The target is a winged helix-turn-helix transcriptional regulator from Rhizobium, and the sequence shown may be one domain of it.

Target sequence: MQRAAAAQSDFLGIMANRHRLHILFLLLESEHSVRDLMRELNETPVGVSRHLTILRDNNIVRSRRCGKNVRYSLTCPNTVQMVKAIAEICCQRDKEVEEE

Starting binder sequence: MKLSEEDLEVISDFFLDRFIEQIEAYVGSKGYKISPEKAKKLKEQFYKEFYKDYGIELSAEDYKVQLSYFLEDAKEYGDEEFIEQVKKFMKLLQ

The predicted pose of the binder on its target:
């Protein structure tokens, strides 16, 4: 009980960053290398690496070596479902952008 | 060790406002907006999901871990007002 609640609480804190959200939405679609993520986020290697370290240390993403490159993917079904729910909300179109 | 309902409400509200802010920032970068009504519903949903049944069982240390992520992120954005608020909550939890 306490460990489950603490894990859920940490997860929300980890998700409350636009760059980490962007990384997670990209990983929802496919595995990505650090270079892919740097390009998509238009961020420095240090910045992207910091976010990936946070995500990996909290078991949200995992890494694997693919030759000389490291690739990242989402770790578990609960994380995938949570990220999907947030992504659907974030990608849902509202007509308010065109209002005066 | 356990937070009162009043303490939980203050901290969770601050945290959820930040979370909604980050979602709005991401959505805004894609050219869309989240309506104020939808943002309010999302905040209520996330409060129920993450705090209503579980937050009372969290220790002050658990909340300090959450706040540490906000502090590190705030340094990235240079938001000194937000940094000061996070530090105030961290001190209250000691």
């Amino acid at each position: 009980m306490q460990r489950a609640a603490a894990a859920q609480s940490d997860f929300l804190g980890i998700m409350a960053n636009r760059h980490r959200l962007h990384i997670l939405f990209l990983l929802l679609e496919s595995e990505h290398s650090v270079r892919d993520l740097m390009r998509e986020l238009n961020e420095t290697p240090v910045g992207v690496s910091r976010h990936l370290t946070i995500l990996r240390d909290n078991n949200i993403v995992r890494s694997r070596r693919c030759g000389k490159n490291v690739r990242y993917s989402l770790t578990c079904p609960n994380t995938v479902q949570m990220v999907k729910a947030i992504a659907e909300i974030c990608c849902q179109r509202d007509k308010e952008v065109e209002e005066e | 060790m356990k937070l009162s309902e009043e303490d939980l409400e203050v901290i969770s509200d601050f945290f959820l406002d930040r979370f909604i802010e980050q979602i709005e920032a991401y959505v805004g970068s894609k050219g869309y907006k989240i309506s104020p009504e939808k943002a309010k519903k999302l905040k209520e949903q996330f409060y129920k999901e993450f705090y209503k049944d579980y937050g009372i069982e969290l220790s002050a240390e658990d909340y300090k871990v959450q706040l540490s992520y906000f502090l590190e992120d705030a340094k990235e954005y240079g938001d000194e007002e937000f940094i000061e608020q996070v530090k105030k909550f961290m001190k209250l939890l000691q």

Every structure described here, and every verdict on binding, is computed from a modelled interface and not measured.

### Mutant 1: Y69Q with E76T

The first mutant carries two mutations in helix 4 of the binder, Y69Q and E76T. It is far less likely to bind, by the model, than the parent sequence, which stays unchanged. In the parent, the binder's Tyr69 lies against the target's Ile14 and Ile54 and hydrogen-bonds to Asn58, while the binder's Glu76 forms a salt bridge with the target's Arg50. The mutant has no docked arrangement the model trusts, so its new contacts cannot be read. A plausible inference is that glutamine, polar and without a ring, is a poor partner for the two isoleucines. The loss of charge at 76 may also contribute, and the pair does not separate the two effects.

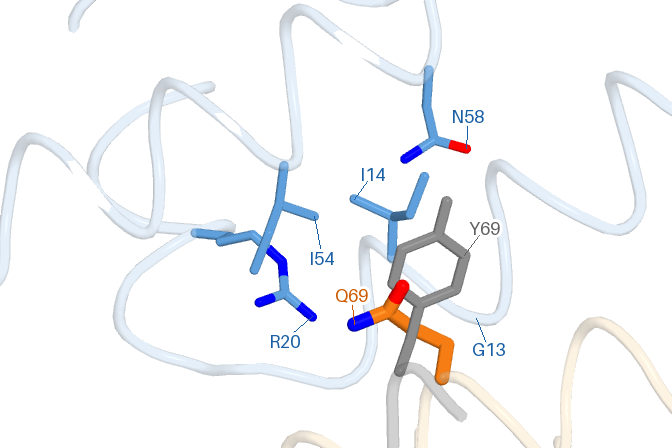
Binder mutation Y69Q, with the old side chain in gray, the new one in orange and the target's Gly13, Ile14, Arg20, Ile54 and Asn58 in blue. In every panel, a dashed line is a polar contact in that particular model; some don't hold up in repeat predictions, and the text doesn't count them.

### Mutant 2: I34E with Y69F

This mutant combines I34E, in a loop of the binder, with Y69F in helix 4. By the model it is again far less likely to bind, and the parent sequence is kept. Ile34 has no lasting contact with the target in the parent, whereas Tyr69 has the contacts described above. Phenylalanine keeps the ring of tyrosine but lacks the hydroxyl group that bonds to the target's Asn58, and glutamate places a negative charge where an apolar side chain was. The model finds no reliable placement for the mutant, so the contacts do not show which mutation does the damage.

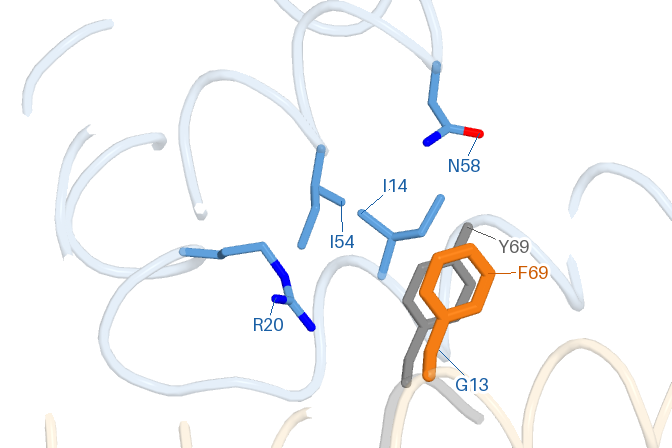
Binder mutation Y69F beside the target's Gly13, Ile14, Arg20, Ile54 and Asn58.

### Mutant 3: F19K with Q66K

Here two lysines are introduced, F19K in helix 1 and Q66K in helix 4. The mutant is far less likely to bind, by the model, and neither mutation is carried forward. In the parent sequence, the binder's Phe19 sits among the target's Leu12, Met15, Ala16 and Ile86, an almost wholly apolar group. Gln66 touches the target's Ser9 and hydrogen-bonds to it. With the mutant, the predicted complex is lost. The likely reason is that a charged lysine at 19 is badly matched to such greasy surroundings, although Q66K changes at the same time and cannot be cleared.

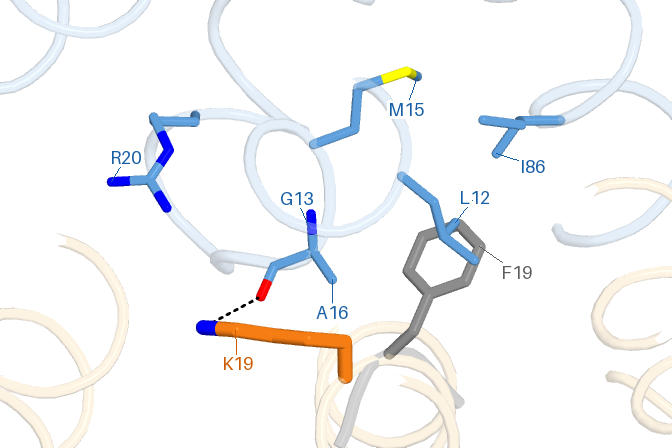
Binder mutation F19K beside the target's Leu12, Gly13, Met15, Ala16, Arg20 and Ile86.

### Mutant 4: Y54A with Y69S

Y54A, in helix 3, and Y69S, in helix 4, each replace a tyrosine with a small side chain. The model rates this mutant far less likely to bind, and the parent sequence stands. Tyr54 of the binder rests on the target's Gln8, and Tyr69 reaches Ile14, Ile54 and Asn58. Once both are cut back, the model no longer places the binder with any assurance. The inference is one of size: alanine and serine are too small to fill the space of two aromatic rings. How the loss divides between the two positions remains open.

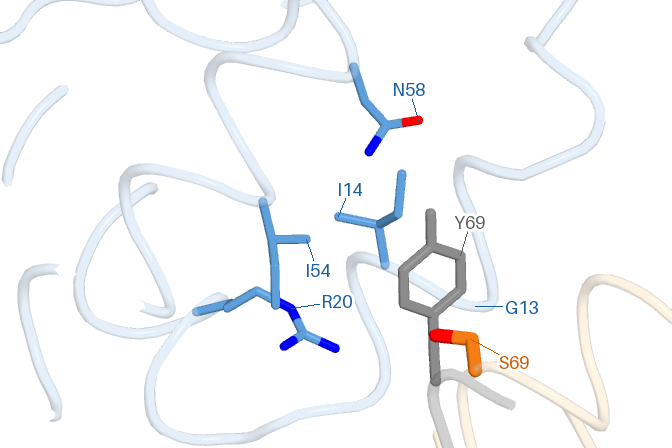
Binder mutation Y69S beside the target's Gly13, Ile14, Arg20, Ile54 and Asn58.

### Mutant 5: E72D

A single mutation, E72D, shortens an acidic side chain in helix 4. The mutant is about as likely to bind, by the model, as the parent sequence, which is retained. Glu72 makes only marginal contact with the target's Arg50, and Asp72 does the same. The negative charge is preserved, which probably explains why so little changes. Elsewhere, the binder's Tyr32 loses its contact with the target's Val97, with no visible cost to the prediction.

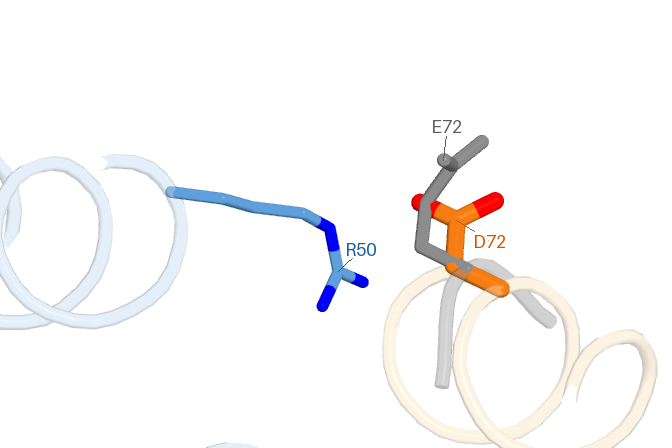
Binder mutation E72D beside the target's Arg50.

### Mutant 6: Y26N with F50Y

This mutant joins Y26N in helix 1 to F50Y in helix 3. It is far less likely to bind, by the model, and the parent sequence is unchanged. The binder's Tyr26 lies against His22, Phe25 and Cys90 of the target, and its Phe50 covers Gln8, Phe11, Leu12 and Met82. No dependable complex is predicted for the mutant. Asparagine offers no ring to set against the target's His22 and Phe25, so Y26N is the more drastic change in chemistry, since F50Y only adds a hydroxyl group. That remains an inference, because the mutations are not tested apart.

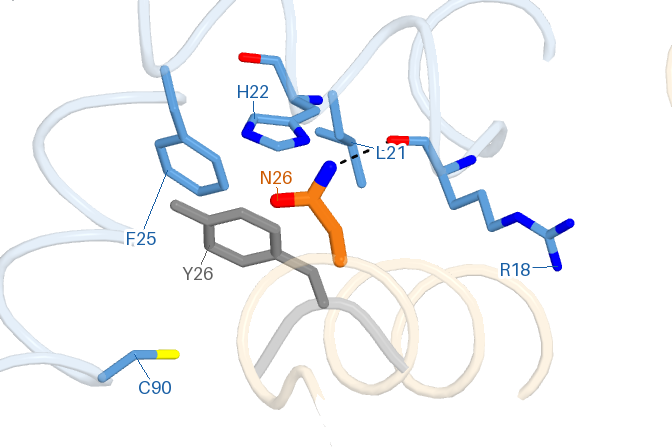
Binder mutation Y26N beside the target's Arg18, Leu21, His22, Phe25 and Cys90.

### Mutant 7: Q66H

Q66H stands alone, in helix 4. The mutant is more likely to bind, by the model, and becomes the new parent sequence, so His66 is carried forward. Gln66 had touched and hydrogen-bonded to the target's Ser9. His66 gives up that contact and lies instead against Asp10 and Gly13, while the binder's Leu16 gains a contact with the target's Leu12. One reading is that the flat ring of histidine covers this stretch of the target better than the glutamine amide does. As the only mutation present, Q66H can be credited with the predicted gain.

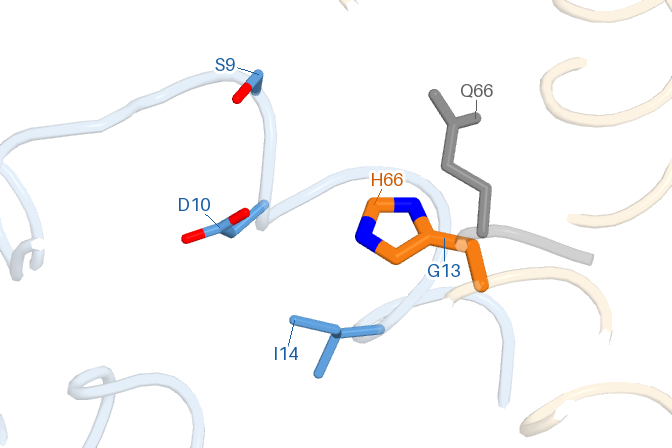
Binder mutation Q66H beside the target's Ser9, Asp10, Gly13 and Ile14.

### Mutant 8: F50W with Y54F

Two aromatic replacements in helix 3, F50W and Y54F, are made together. By the model the mutant is neither more nor less likely to bind, to any clear degree, and the parent sequence is kept. Trp50 keeps the contacts Phe50 has with the target's Leu12 and Met82. Phe54 moves from Gln8 to Ala5. Both positions remain aromatic, which may be why the prediction holds steady.

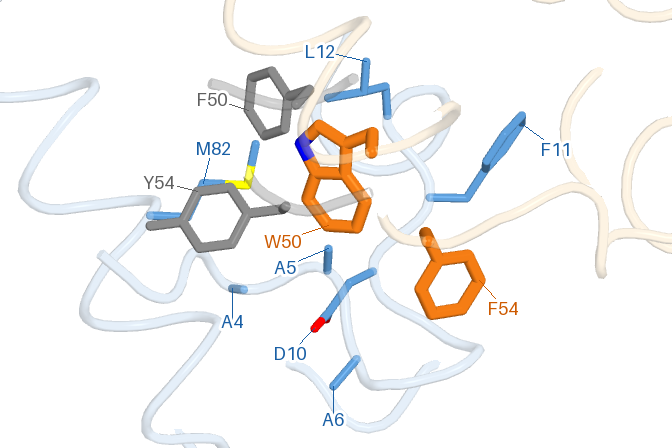
Binder mutations F50W and Y54F beside the target's Ala4, Ala5, Ala6, Asp10, Phe11, Leu12 and Met82.

### Mutant 9: K30I with D62N

K30I, in helix 1, is paired with D62N in helix 4. The mutant is less likely to bind, by the model, and is set aside. Lys30 makes only slight contact with the target's His22, and Ile30 makes none that lasts. Asn62, by contrast, gains a hydrogen bond to the target's Ser9, where Asp62 had no steady contact, but the binder's Leu58 loses its own hold on that same serine. The new bond may therefore replace a contact more than add one. The contacts do not say which mutation weighs more.

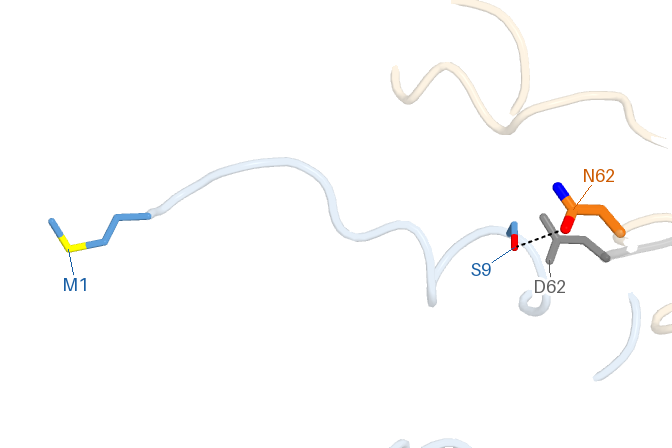
Binder mutation D62N beside the target's Met1 and Ser9.

### Mutant 10: K30Y with D62E

The same two positions change again, now as K30Y and D62E. This mutant, too, is less likely to bind, by the model, and the parent sequence remains in place. Tyr30 forms a hydrogen bond to the target's His22, and Glu62 just reaches Ser9. On paper both contacts are gains, and nothing in them explains the weaker prediction.

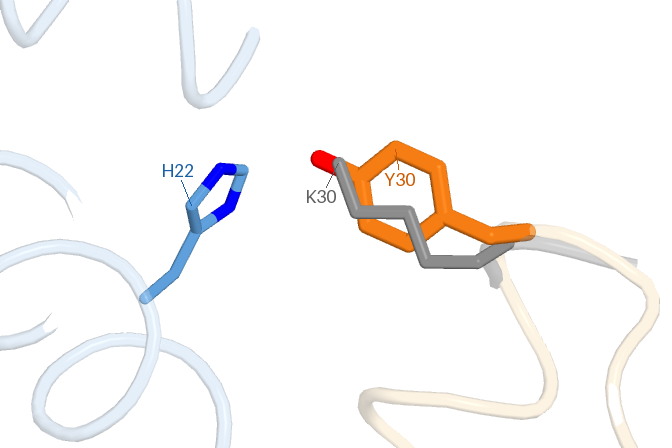
Binder mutation K30Y beside the target's His22.

### Mutant 11: F50R with Y77D

F50R in helix 3 and Y77D in helix 4 both bring in charge. The mutant is more likely to bind, by the model, and both mutations pass into the new parent sequence. The binder's Arg50 has no steady contact with the target, so the contacts of Phe50 with Leu12 and Met82 disappear, as does that of the binder's Tyr51 with Leu12. Asp77 forms a salt bridge with the target's Arg18, which Tyr77 had only grazed. The pairing of opposite charges at 77 is the likeliest source of the gain, though the two mutations are never separated.

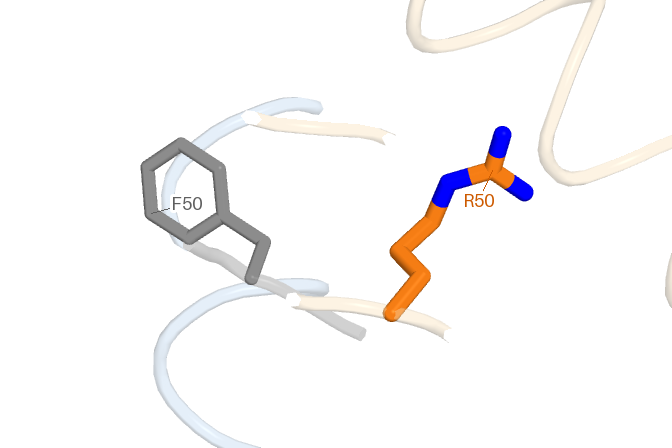
Binder mutation F50R, with the old binder laid onto the new pose and no target residue close enough to be drawn.

### Mutant 12: F19D with F70K

F19D in helix 1 and F70K in helix 4 each exchange a phenylalanine for a charged residue. The mutant is far less likely to bind, by the model, and the parent sequence stays. Phe19 occupies the apolar site formed by the target's Leu12, Met15, Ala16 and Ile86, and Phe70 rests on Gly13 and Ala16. The model has no firm placement for the mutant. As with F19K, the probable reason is charge set against an apolar surface, this time at two positions at once.

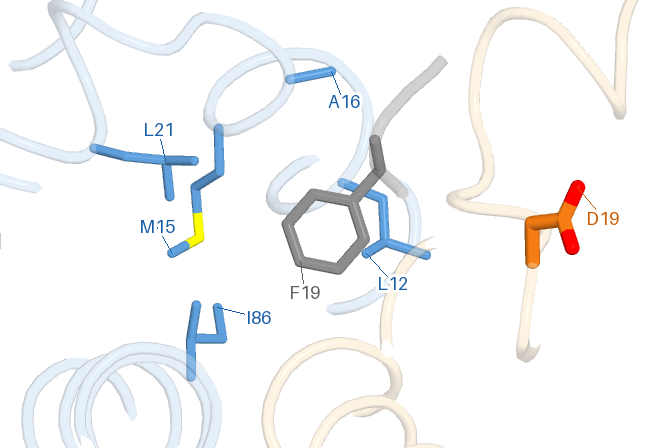
Binder mutation F19D, laid onto the earlier design's pose, beside the target's Leu12, Met15, Ala16, Leu21 and Ile86.

### Mutant 13: F19Y with Y69W

Both mutations, F19Y and Y69W, keep an aromatic ring. The mutant is nonetheless less likely to bind, by the model, and neither is adopted. Tyr19 keeps Leu12, Met15 and Ala16 of the target but loses Ile86. Trp69 touches Gly13, Ile14, Ile54 and Asn58, more residues than Tyr69 does, but without the hydrogen bond to Asn58. Elsewhere, Ile23 gains Leu21, Lys38 gains a hydrogen bond to the backbone of Gln92, and Tyr26 loses Cys90. The added hydroxyl at 19 may sit poorly in an apolar site, but the contribution of Y69W is unresolved.

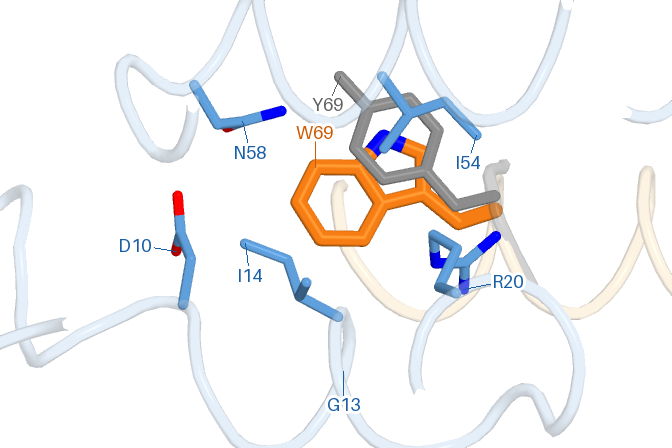
Binder mutation Y69W beside the target's Asp10, Gly13, Ile14, Arg20, Ile54 and Asn58.

### Mutant 14: E37D with E72R

E37D, in helix 2, accompanies E72R, which reverses a charge in helix 4. The likelihood of binding is about the same, by the model, and the parent sequence is retained. Position 37 has no steady contact before or after. Glu72 now forms a salt bridge with the target's Arg50 in the parent, and Arg72 merely lies against that residue, despite its like charge. The binder's Glu76 also comes to rest on the target's Arg50, which may offset the loss.

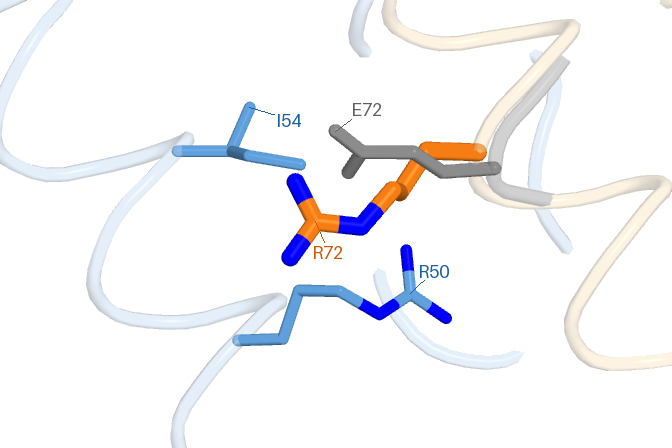
Binder mutation E72R beside the target's Arg50 and Ile54.

### Mutant 15: Y69L with E72Y

Y69L and E72Y both fall in helix 4. By the model, this mutant is as likely to bind as the parent sequence, near enough, and the parent is kept. Leu69 loses the hydrogen bond to the target's Asn58 but touches Ile14, Arg20 and Ile54. Tyr72 exchanges a salt bridge with the target's Arg50 for simple contact, and Tyr26 loses Cys90. Leucine is apolar, like the isoleucines it meets, which may be why it is tolerated.

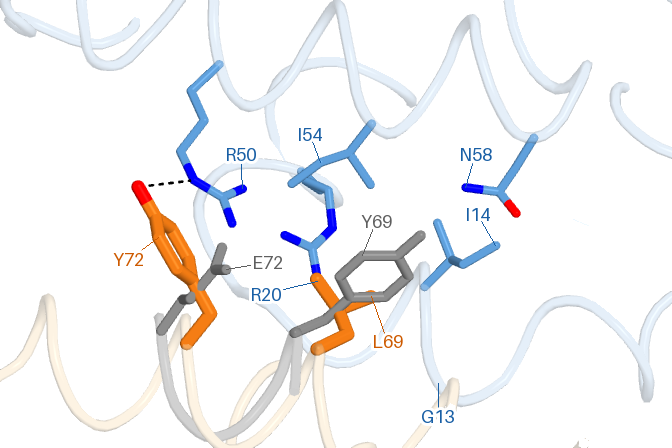
Binder mutations Y69L and E72Y beside the target's Gly13, Ile14, Arg20, Arg50, Ile54 and Asn58.

### Mutant 16: Q22W with Y69N

Q22W in helix 1 is combined with Y69N in helix 4. The mutant is far less likely to bind, by the model, and the parent sequence is unchanged. The binder's Gln22 touches the target's Ala16 and Asn17 and hydrogen-bonds to the backbone of Arg18. Tryptophan is much larger and cannot mimic the amide, while asparagine brings polarity to the isoleucines near 69. The predicted complex falls apart, and either mutation could be responsible.

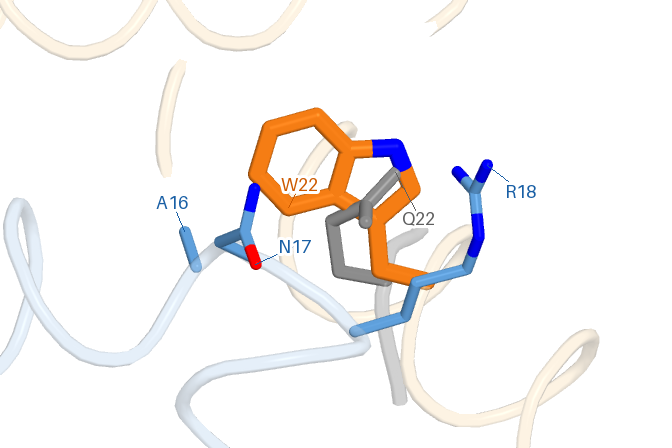
Binder mutation Q22W beside the target's Ala16, Asn17 and Arg18.

### Mutant 17: D62I with E76Y

D62I and E76Y both replace acidic residues in helix 4. The mutant is more likely to bind, by the model, and both mutations are carried forward. Ile62 only grazes the target's Asp10. Glu76 had a salt bridge with the target's Arg50 but also lay near Glu43, a like charge. Tyr76 hydrogen-bonds to Thr44 and still rests on Arg50. The binder also shifts in its predicted position: Lys41 reaches Ile89, Tyr54 touches Ala6 and hydrogen-bonds to its backbone, and Tyr26 loses Cys90. Relief from the repulsion by Glu43 is a reasonable inference for part of the gain, but D62I and the shift may share in it.

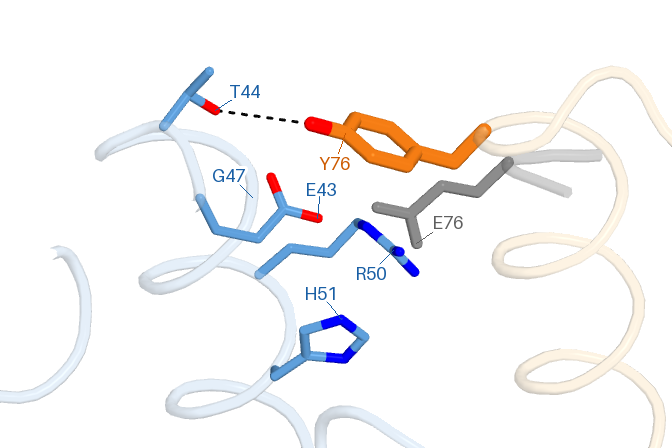
Binder mutation E76Y beside the target's Glu43, Thr44, Gly47, Arg50 and His51.

### The final design

Mutant 17 is the best design overall. It carries Q66H, F50R, Y77D, D62I and E76Y, and is far more likely to bind, by the model, than the starting design.

Final binder sequence: MKLSEEDLEVISDFFLDRFIEQIEAYVGSKGYKISPEKAKKLKEQFYKERYKDYGIELSAEIYKVHLSYFLEDAKYDGDEEFIEQVKKFMKLLQ

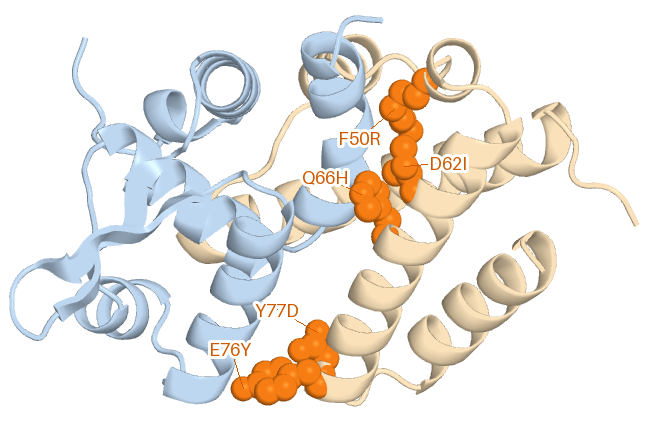
The whole final complex, with the target in pale blue, the binder in pale orange and the side chains that differ from the start as orange spheres.

### What this target wants from a binder

The predictions favor an apolar, aromatic core in helix 1. Phe19 faces the target's Leu12, Met15, Ala16 and Ile86, and every replacement tried there (lysine, aspartate, tyrosine) accompanies a weaker prediction, always alongside a second mutation. Tyr26, against His22 and Phe25, and Gln22, bonded to the backbone of Arg18, are each best left alone on the limited evidence of one paired mutant.

In helix 4, position 69 seems to need an apolar or aromatic side chain against Ile14 and Ile54. Leucine is tolerated, whereas glutamine, serine and asparagine appear only in mutants that fail badly. Even so, phenylalanine and tryptophan also appear in weaker mutants, so a ring is no guarantee. Phe70 should probably stay uncharged. Histidine at 66 is the most secure lesson, because it is tested alone.

The target's arginines favor acidic partners in the right places. Asp73 bridges Arg20 and Arg50 in the final model, and Asp77 probably helps through Arg18. Near Glu43, however, a neutral tyrosine at 76 looks preferable to glutamate. Position 72 is permissive, accepting aspartate, arginine or tyrosine with little change.

In helix 3, position 50 accepts tryptophan, and also arginine, which in the final model touches Ser9 and Leu12 and hydrogen-bonds to the backbone of Ser9. Position 54 appears to want an aromatic ring. Changes at Lys30 have come only with weaker predictions, always paired with a change at 62, so that lysine is better kept. Above all, the predictions advise against placing charge in the apolar site around Phe19, and against counting contacts as proof of improvement, since several mutants gain contacts and still fare worse.